The target is an archaeal nucleotidyltransferase domain-containing protein.

Target sequence: MSEKIKEVILDTARKYNVEVEKIILFGSRAKGDHKKGSDWDIMVVTKNEIRNEDEDKFWMEIDKKLVELGIIPELIVVPKEIFEKHKRPAYVFYYAEKEGTVLYQD

Starting nanobody, numbered sequentially like the target: EVQLVESGGGLVQPGGSLRLSCVGSGRGVNNYFFGWYRQAPGQEPEFLARISRRSDTLYADSVKGRFTISRDLAKSTVYLQMDYLKPEDTAVYYCNAQDRRWGDEAWGQGTQVTVSS

All structures and binding effects here are predictions, not measurements, and may be mistaken.

## Step 1: Positions 50 and 54

With histidine in place of Arg50 and glutamine in place of Arg54, both in the binder's CDR2, the modelled interaction became much weaker. The arginines had formed salt bridges with the target's Asp63 and Asp56, respectively. Losing that charge pairing may have mattered, but the variant could not be placed reliably.

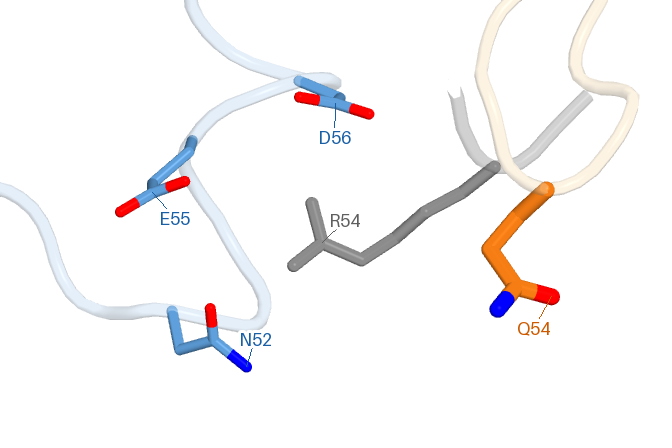
Glutamine in place of Arg54, overlaid on the earlier pose near target Asn52, Glu55 and Asp56 (old side chain gray, new orange, target blue). Dashes in these pictures mark polar contacts in a single prediction; the discussion ignores those that don't recur across predictions.

## Step 2: Positions 33 and 100

Serine in place of Phe33 (CDR1) and tyrosine in place of Arg100 (CDR3) were strongly disfavored by the calculation, leaving no dependable pose. Phe33 had rested against target Asp56, Trp59 and Met60, a surface serine is probably too small to cover. Arg100 had paired with target Glu55.

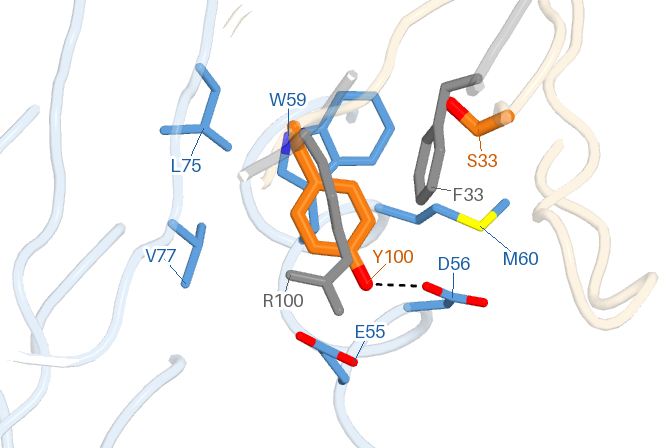
Serine at 33 and tyrosine at 100, with target Glu55, Trp59 and Met60.

## Step 3: Positions 52 and 105

Arginine in place of Ser52 (CDR2), with tyrosine in place of Glu105 (CDR3), greatly weakened the modelled interaction. Ser52 had sat against target Asp56 and Met60, where arginine may be too bulky, though the uncertain pose left this unresolved.

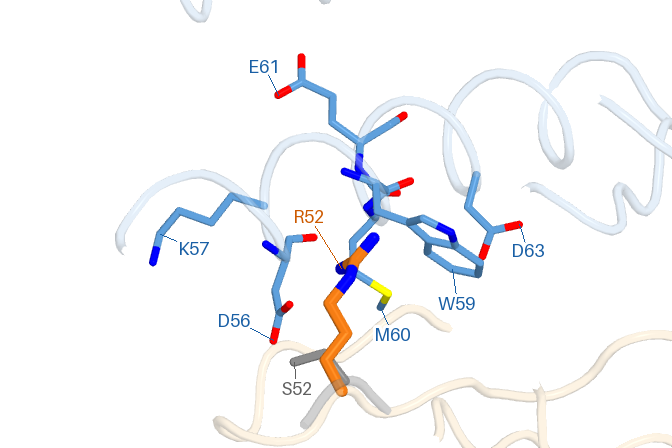
Arginine at 52, overlaid on the earlier pose near target Asp56 and Met60.

## Step 4: Positions 54 and 58

The calculation heavily disfavored lysine in place of Arg54 with glycine in place of Leu58 (CDR2), again yielding no trustworthy pose. Lysine kept the charge, but glycine removed the side chain that had leaned on target Asp63 and Lys64.

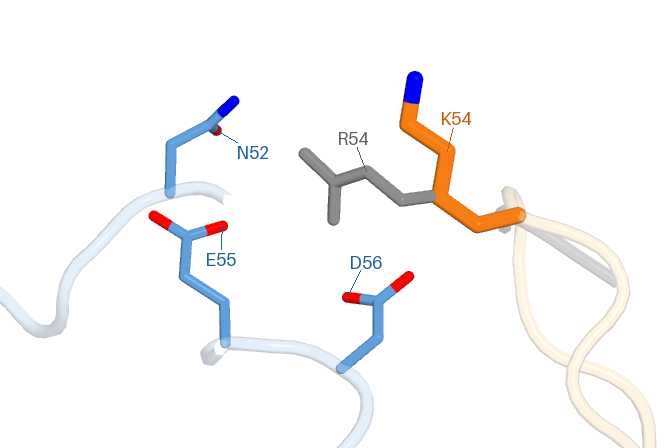
Lysine at 54, overlaid on the earlier pose near target Asn52 and Asp56.

## Step 5: Positions 33 and 50

Asparagine in place of Phe33 and histidine in place of Arg50 made the modelled interaction far weaker, with no settled placement. Both original residues had covered target Trp59 and Met60, which smaller polar side chains would probably leave exposed.

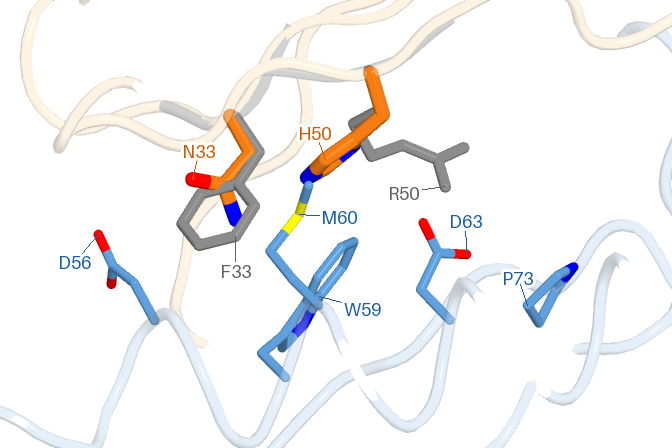
Asparagine at 33 and histidine at 50, overlaid on the earlier pose near target Trp59, Met60 and Asp63.

## Step 6: Positions 52 and 100

Aspartate in place of Ser52, with lysine in place of Arg100, was disfavored by the calculation. Lysine kept the salt bridge to target Glu55 and the backbone hydrogen bond to Val77. Aspartate lost serine's contact with target Asp56, perhaps through repulsion, and the binder's Arg53 let go of Glu55.

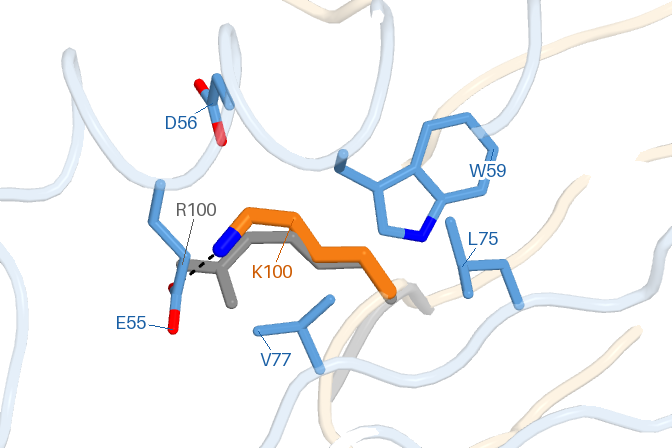
Lysine at 100, with target Glu55, Asp56 and Val77.

## Step 7: Positions 53 and 56

The modelled interaction weakened with serine in place of Arg53 and valine in place of the binder's Asp56, both in CDR2. Valine removed a negative charge near the target's own Asp56, but serine gave up salt bridges to target Glu55 and Asp56, plausibly the greater cost.

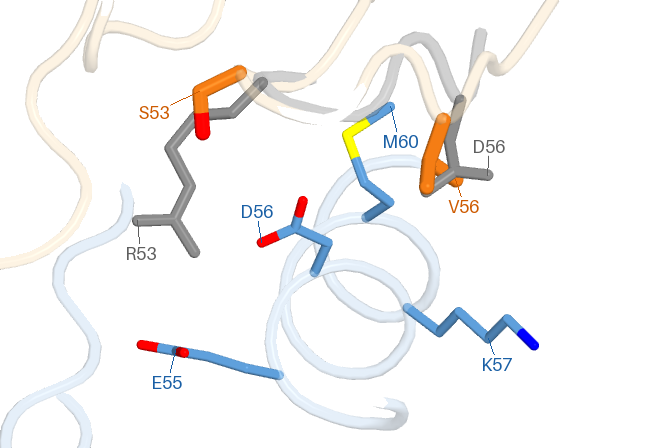
Serine at 53 and valine at 56, with target Glu55 and Asp56.

## Step 8: Positions 100 and 105

Glutamine in place of Arg100 and arginine in place of Glu105 strengthened the modelled interaction. Glutamine traded the salt bridge with target Glu55 for a hydrogen bond and kept the backbone link to Val77. Glu105 had faced the like-charged target Glu74, whereas arginine paired with both Glu74 and Asp41, probably turning repulsion into attraction. Both substitutions were carried forward in the best design so far.

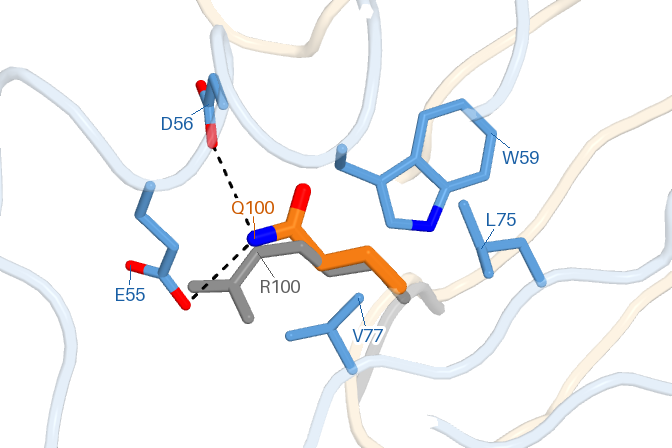
Glutamine at 100, with target Glu55, Trp59 and Val77.

## Step 9: Positions 54 and 102

Tyrosine in place of Arg54 and asparagine in place of Trp102 (CDR3) left the modelled interaction much weaker. Tyrosine still touched target Asp56, without the salt bridge. Tryptophan had nestled among target Ile82, His86, Tyr91 and Phe93, a largely aromatic patch that small, polar asparagine only grazed.

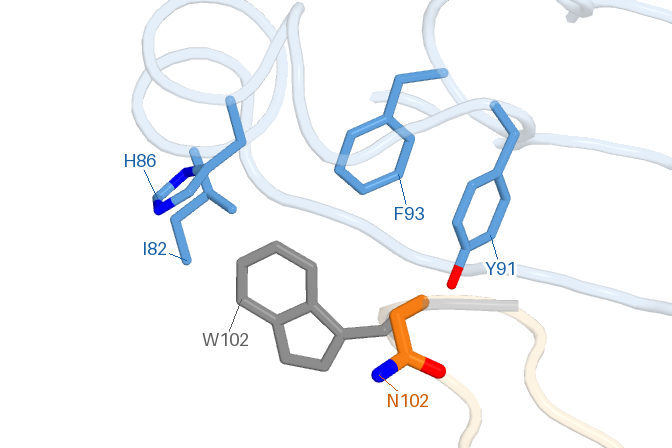
Asparagine at 102, with target Ile82, His86, Tyr91 and Phe93.

## Step 10: Positions 100 and 101

Arginine in place of Gln100, with glutamate in place of Arg101 (CDR3), was sharply disfavored by the calculation. Arg100 regained its salt bridge to target Glu55. Arg101, however, had paired with target Glu49 and Glu55 and lain against Pro79 and Ile82. Glutamate lost all of this and brought a like charge beside Glu55.

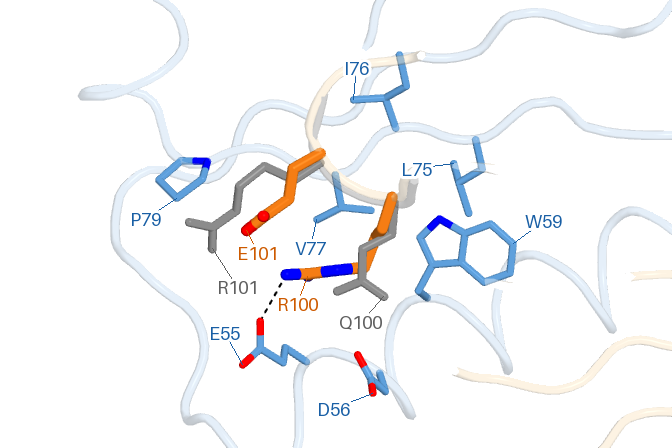
Arginine at 100 and glutamate at 101, with target Glu55, Trp59 and Pro79.

## Step 11: Positions 50 and 53

With tyrosine in place of Arg50 and lysine in place of Arg53, the modelled interaction weakened greatly. Lysine preserved the salt bridges to target Glu55 and Asp56. Tyrosine offered target Asp63 only a hydrogen bond and lost contact with Met60, suggesting that arginine's charge and reach mattered at 50.

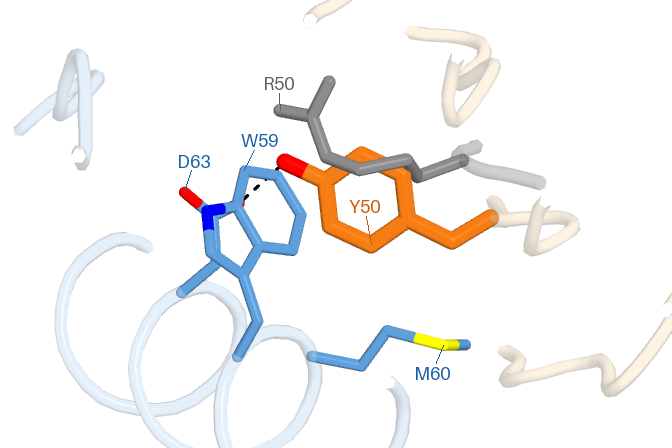
Tyrosine at 50, with target Trp59, Met60 and Asp63.

## Step 12: Positions 50 and 57

Phenylalanine in place of Arg50 and leucine in place of Thr57 (CDR2) were strongly disfavored by the calculation. Position 57 only brushed target Met60 either way. Phenylalanine lost Met60 and set a nonpolar ring against target Asp63 where a salt bridge had been, the likelier cause.

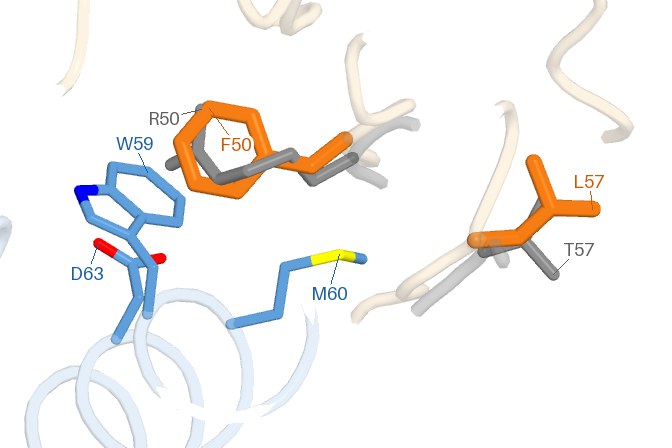
Phenylalanine at 50 and leucine at 57, with target Trp59, Met60 and Asp63.

## Step 13: Positions 53 and 101

Tyrosine in place of Arg53, with lysine in place of Arg101, gave a weaker modelled interaction. Tyrosine hydrogen-bonded to target Glu55 but could form no salt bridges. Lysine still paired with Glu55, yet missed target Glu49 and Ile82, so charge alone may not replace arginine here.

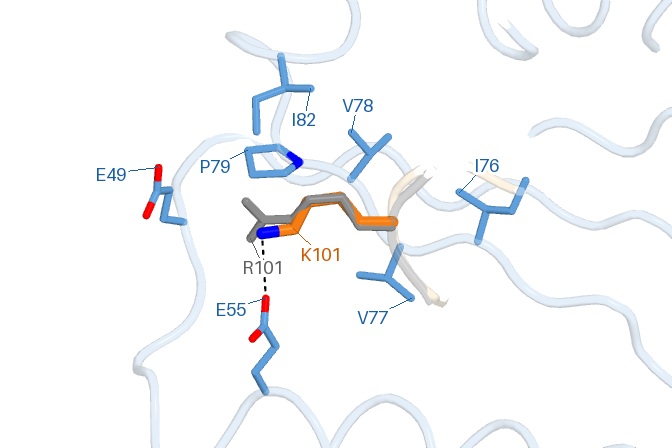
Lysine at 101, with target Glu49, Glu55, Pro79 and Ile82.

## Step 14: Positions 100 and 105

Arginine in place of Gln100 and lysine in place of Arg105 left the modelled interaction essentially unchanged and were not kept. Arginine paired with target Glu55 and Asp56, while lysine maintained the salt bridges to Asp41 and Glu74. This suggested that the gain in step 8 came mainly from positive charge at 105.

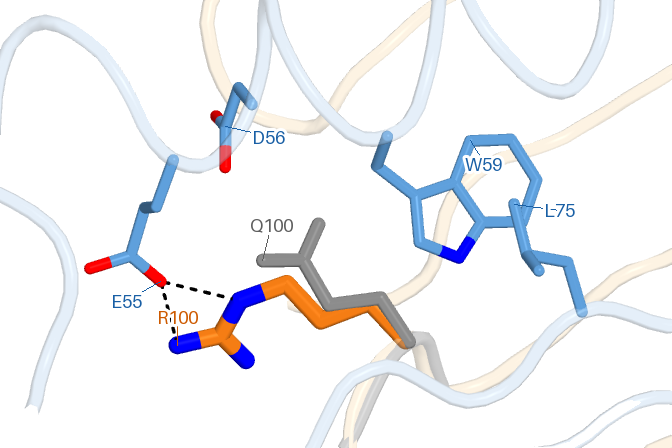
Arginine at 100, with target Glu55, Asp56 and Trp59.

## Step 15: Positions 33 and 101

The calculation heavily disfavored methionine in place of Phe33 with glutamate in place of Arg101. Methionine lost contact with target Met60, and glutamate again faced target Glu55. Together with step 10, this pointed to a cost for negative charge at 101.

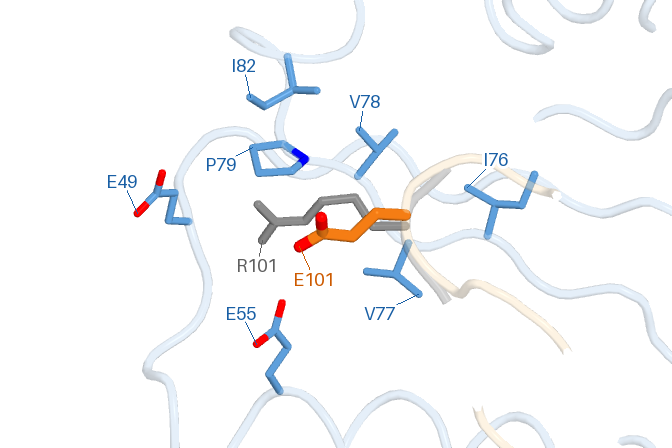
Glutamate at 101, with target Glu49, Glu55 and Ile82.

## Step 16: Positions 58 and 98

Isoleucine in place of both Leu58 and Gln98 (CDR3) made little difference to the modelled interaction, and neither was kept. Ile58 added contact with target Met60, and Ile98 with Glu74. The binder's Arg50 and Gln100 lost some packing, perhaps offsetting those gains.

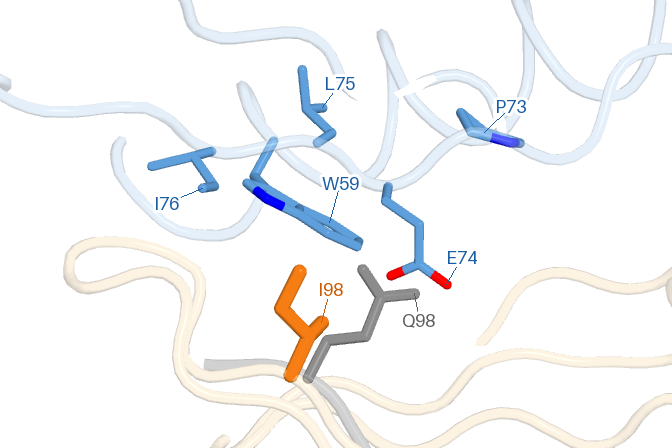
Isoleucine at 98, with target Trp59 and Glu74.

## Step 17: Positions 102 and 105

Phenylalanine in place of Trp102 and glutamate in place of Arg105 weakened the modelled interaction. Phenylalanine touched the same target residues as tryptophan. Glutamate forfeited the salt bridges to target Asp41 and Glu74 and restored the repulsion, making it the more probable cause.

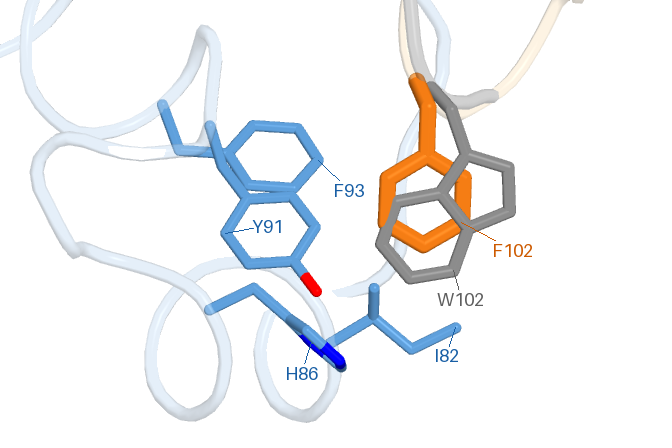
Phenylalanine at 102, with target Ile82, His86, Tyr91 and Phe93.

## Step 18: Positions 56 and 58

Tryptophan in place of the binder's Asp56, with phenylalanine in place of Leu58, was favored by the calculation. Aspartate had hardly reached the target, whereas tryptophan lay against its Asp56 and Lys57. Phenylalanine extended leucine's contact with target Lys64 to Met60, Asp63 and Val67. The broad rings probably covered this helix better, and both joined the best design so far.

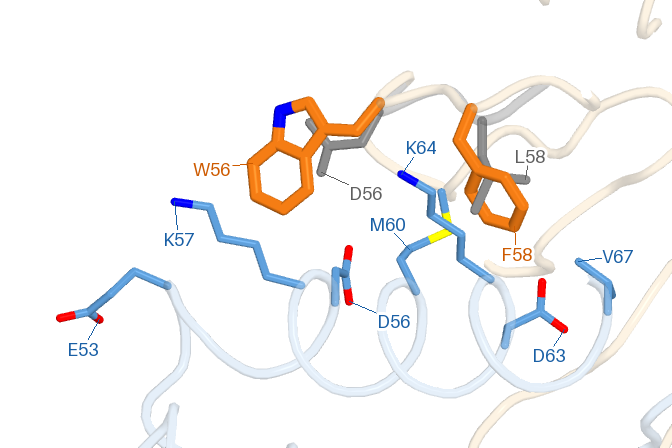
Tryptophan at 56 and phenylalanine at 58, with target Lys57, Met60, Lys64 and Val67.

## Step 19: Positions 54 and 100

With asparagine in place of Arg54 and phenylalanine in place of Gln100, the modelled interaction grew stronger, and both were kept. Asparagine exchanged the salt bridge with target Asp56 for close packing and hydrogen bonds, and the binder's Ser52 and Arg53 gained hydrogen bonds there too. Phenylalanine gave up the hydrogen bond to target Glu55 but added packing against Val77, retaining the backbone link. Neither position apparently needed a charge, though their separate contributions remained unknown.

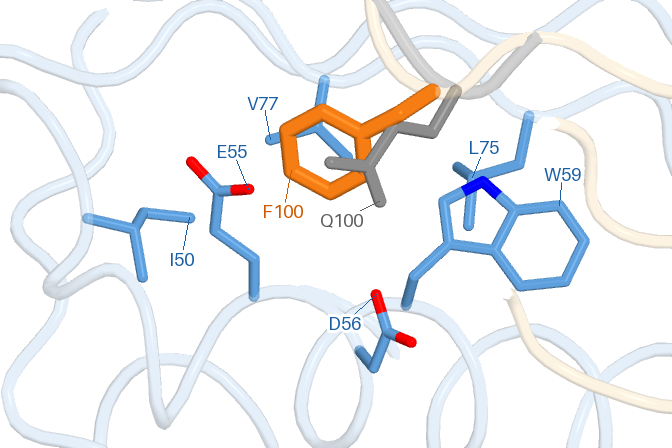
Phenylalanine at 100, with target Glu55, Trp59 and Val77.

## The final design and the target's preferences

The best design overall carried Asn54, Trp56, Phe58, Phe100 and Arg105. Its modelled interaction was far stronger than the starting design's, with a confidently predicted interface.

Final sequence: EVQLVESGGGLVQPGGSLRLSCVGSGRGVNNYFFGWYRQAPGQEPEFLARISRNSWTFYADSVKGRFTISRDLAKSTVYLQMDYLKPEDTAVYYCNAQDFRWGDRAWGQGTQVTVSS

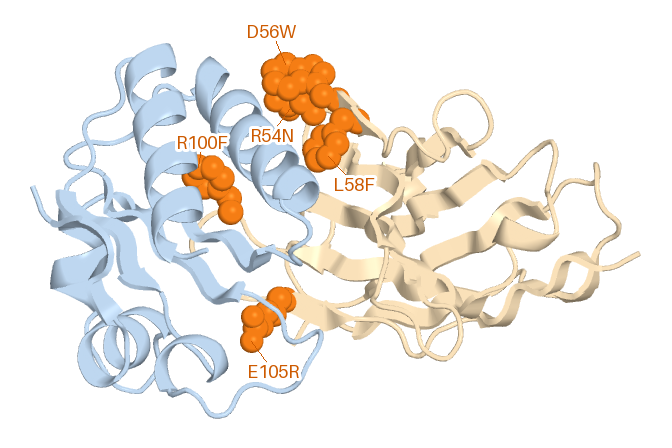
The final complex, with the target pale blue, the binder pale orange and the substituted side chains as orange spheres.

Because substitutions came in pairs, preferences at single positions are inferences. The predictions favored positive charge facing the target's acidic residues: binder Arg50 at Asp63, Arg53 at Glu55 and Asp56, Arg101 at Glu49 and Glu55, and arginine or lysine at 105 beside Asp41 and Glu74. Around target Asp56, they also favored compact hydrogen-bonding residues, the binder's Ser52 and Asn54.

Aromatic side chains suited the remaining surface in the models: binder Phe33 and Phe100 against target Trp59, Trp56 against Lys57, Phe58 across Met60, Lys64 and Val67, and Trp102 among Ile82, His86, Tyr91 and Phe93. The predictions argued against acidic residues at binder positions 52, 101 and 105, small side chains at 33, 58 and 102, and replacing Arg50 with a ring.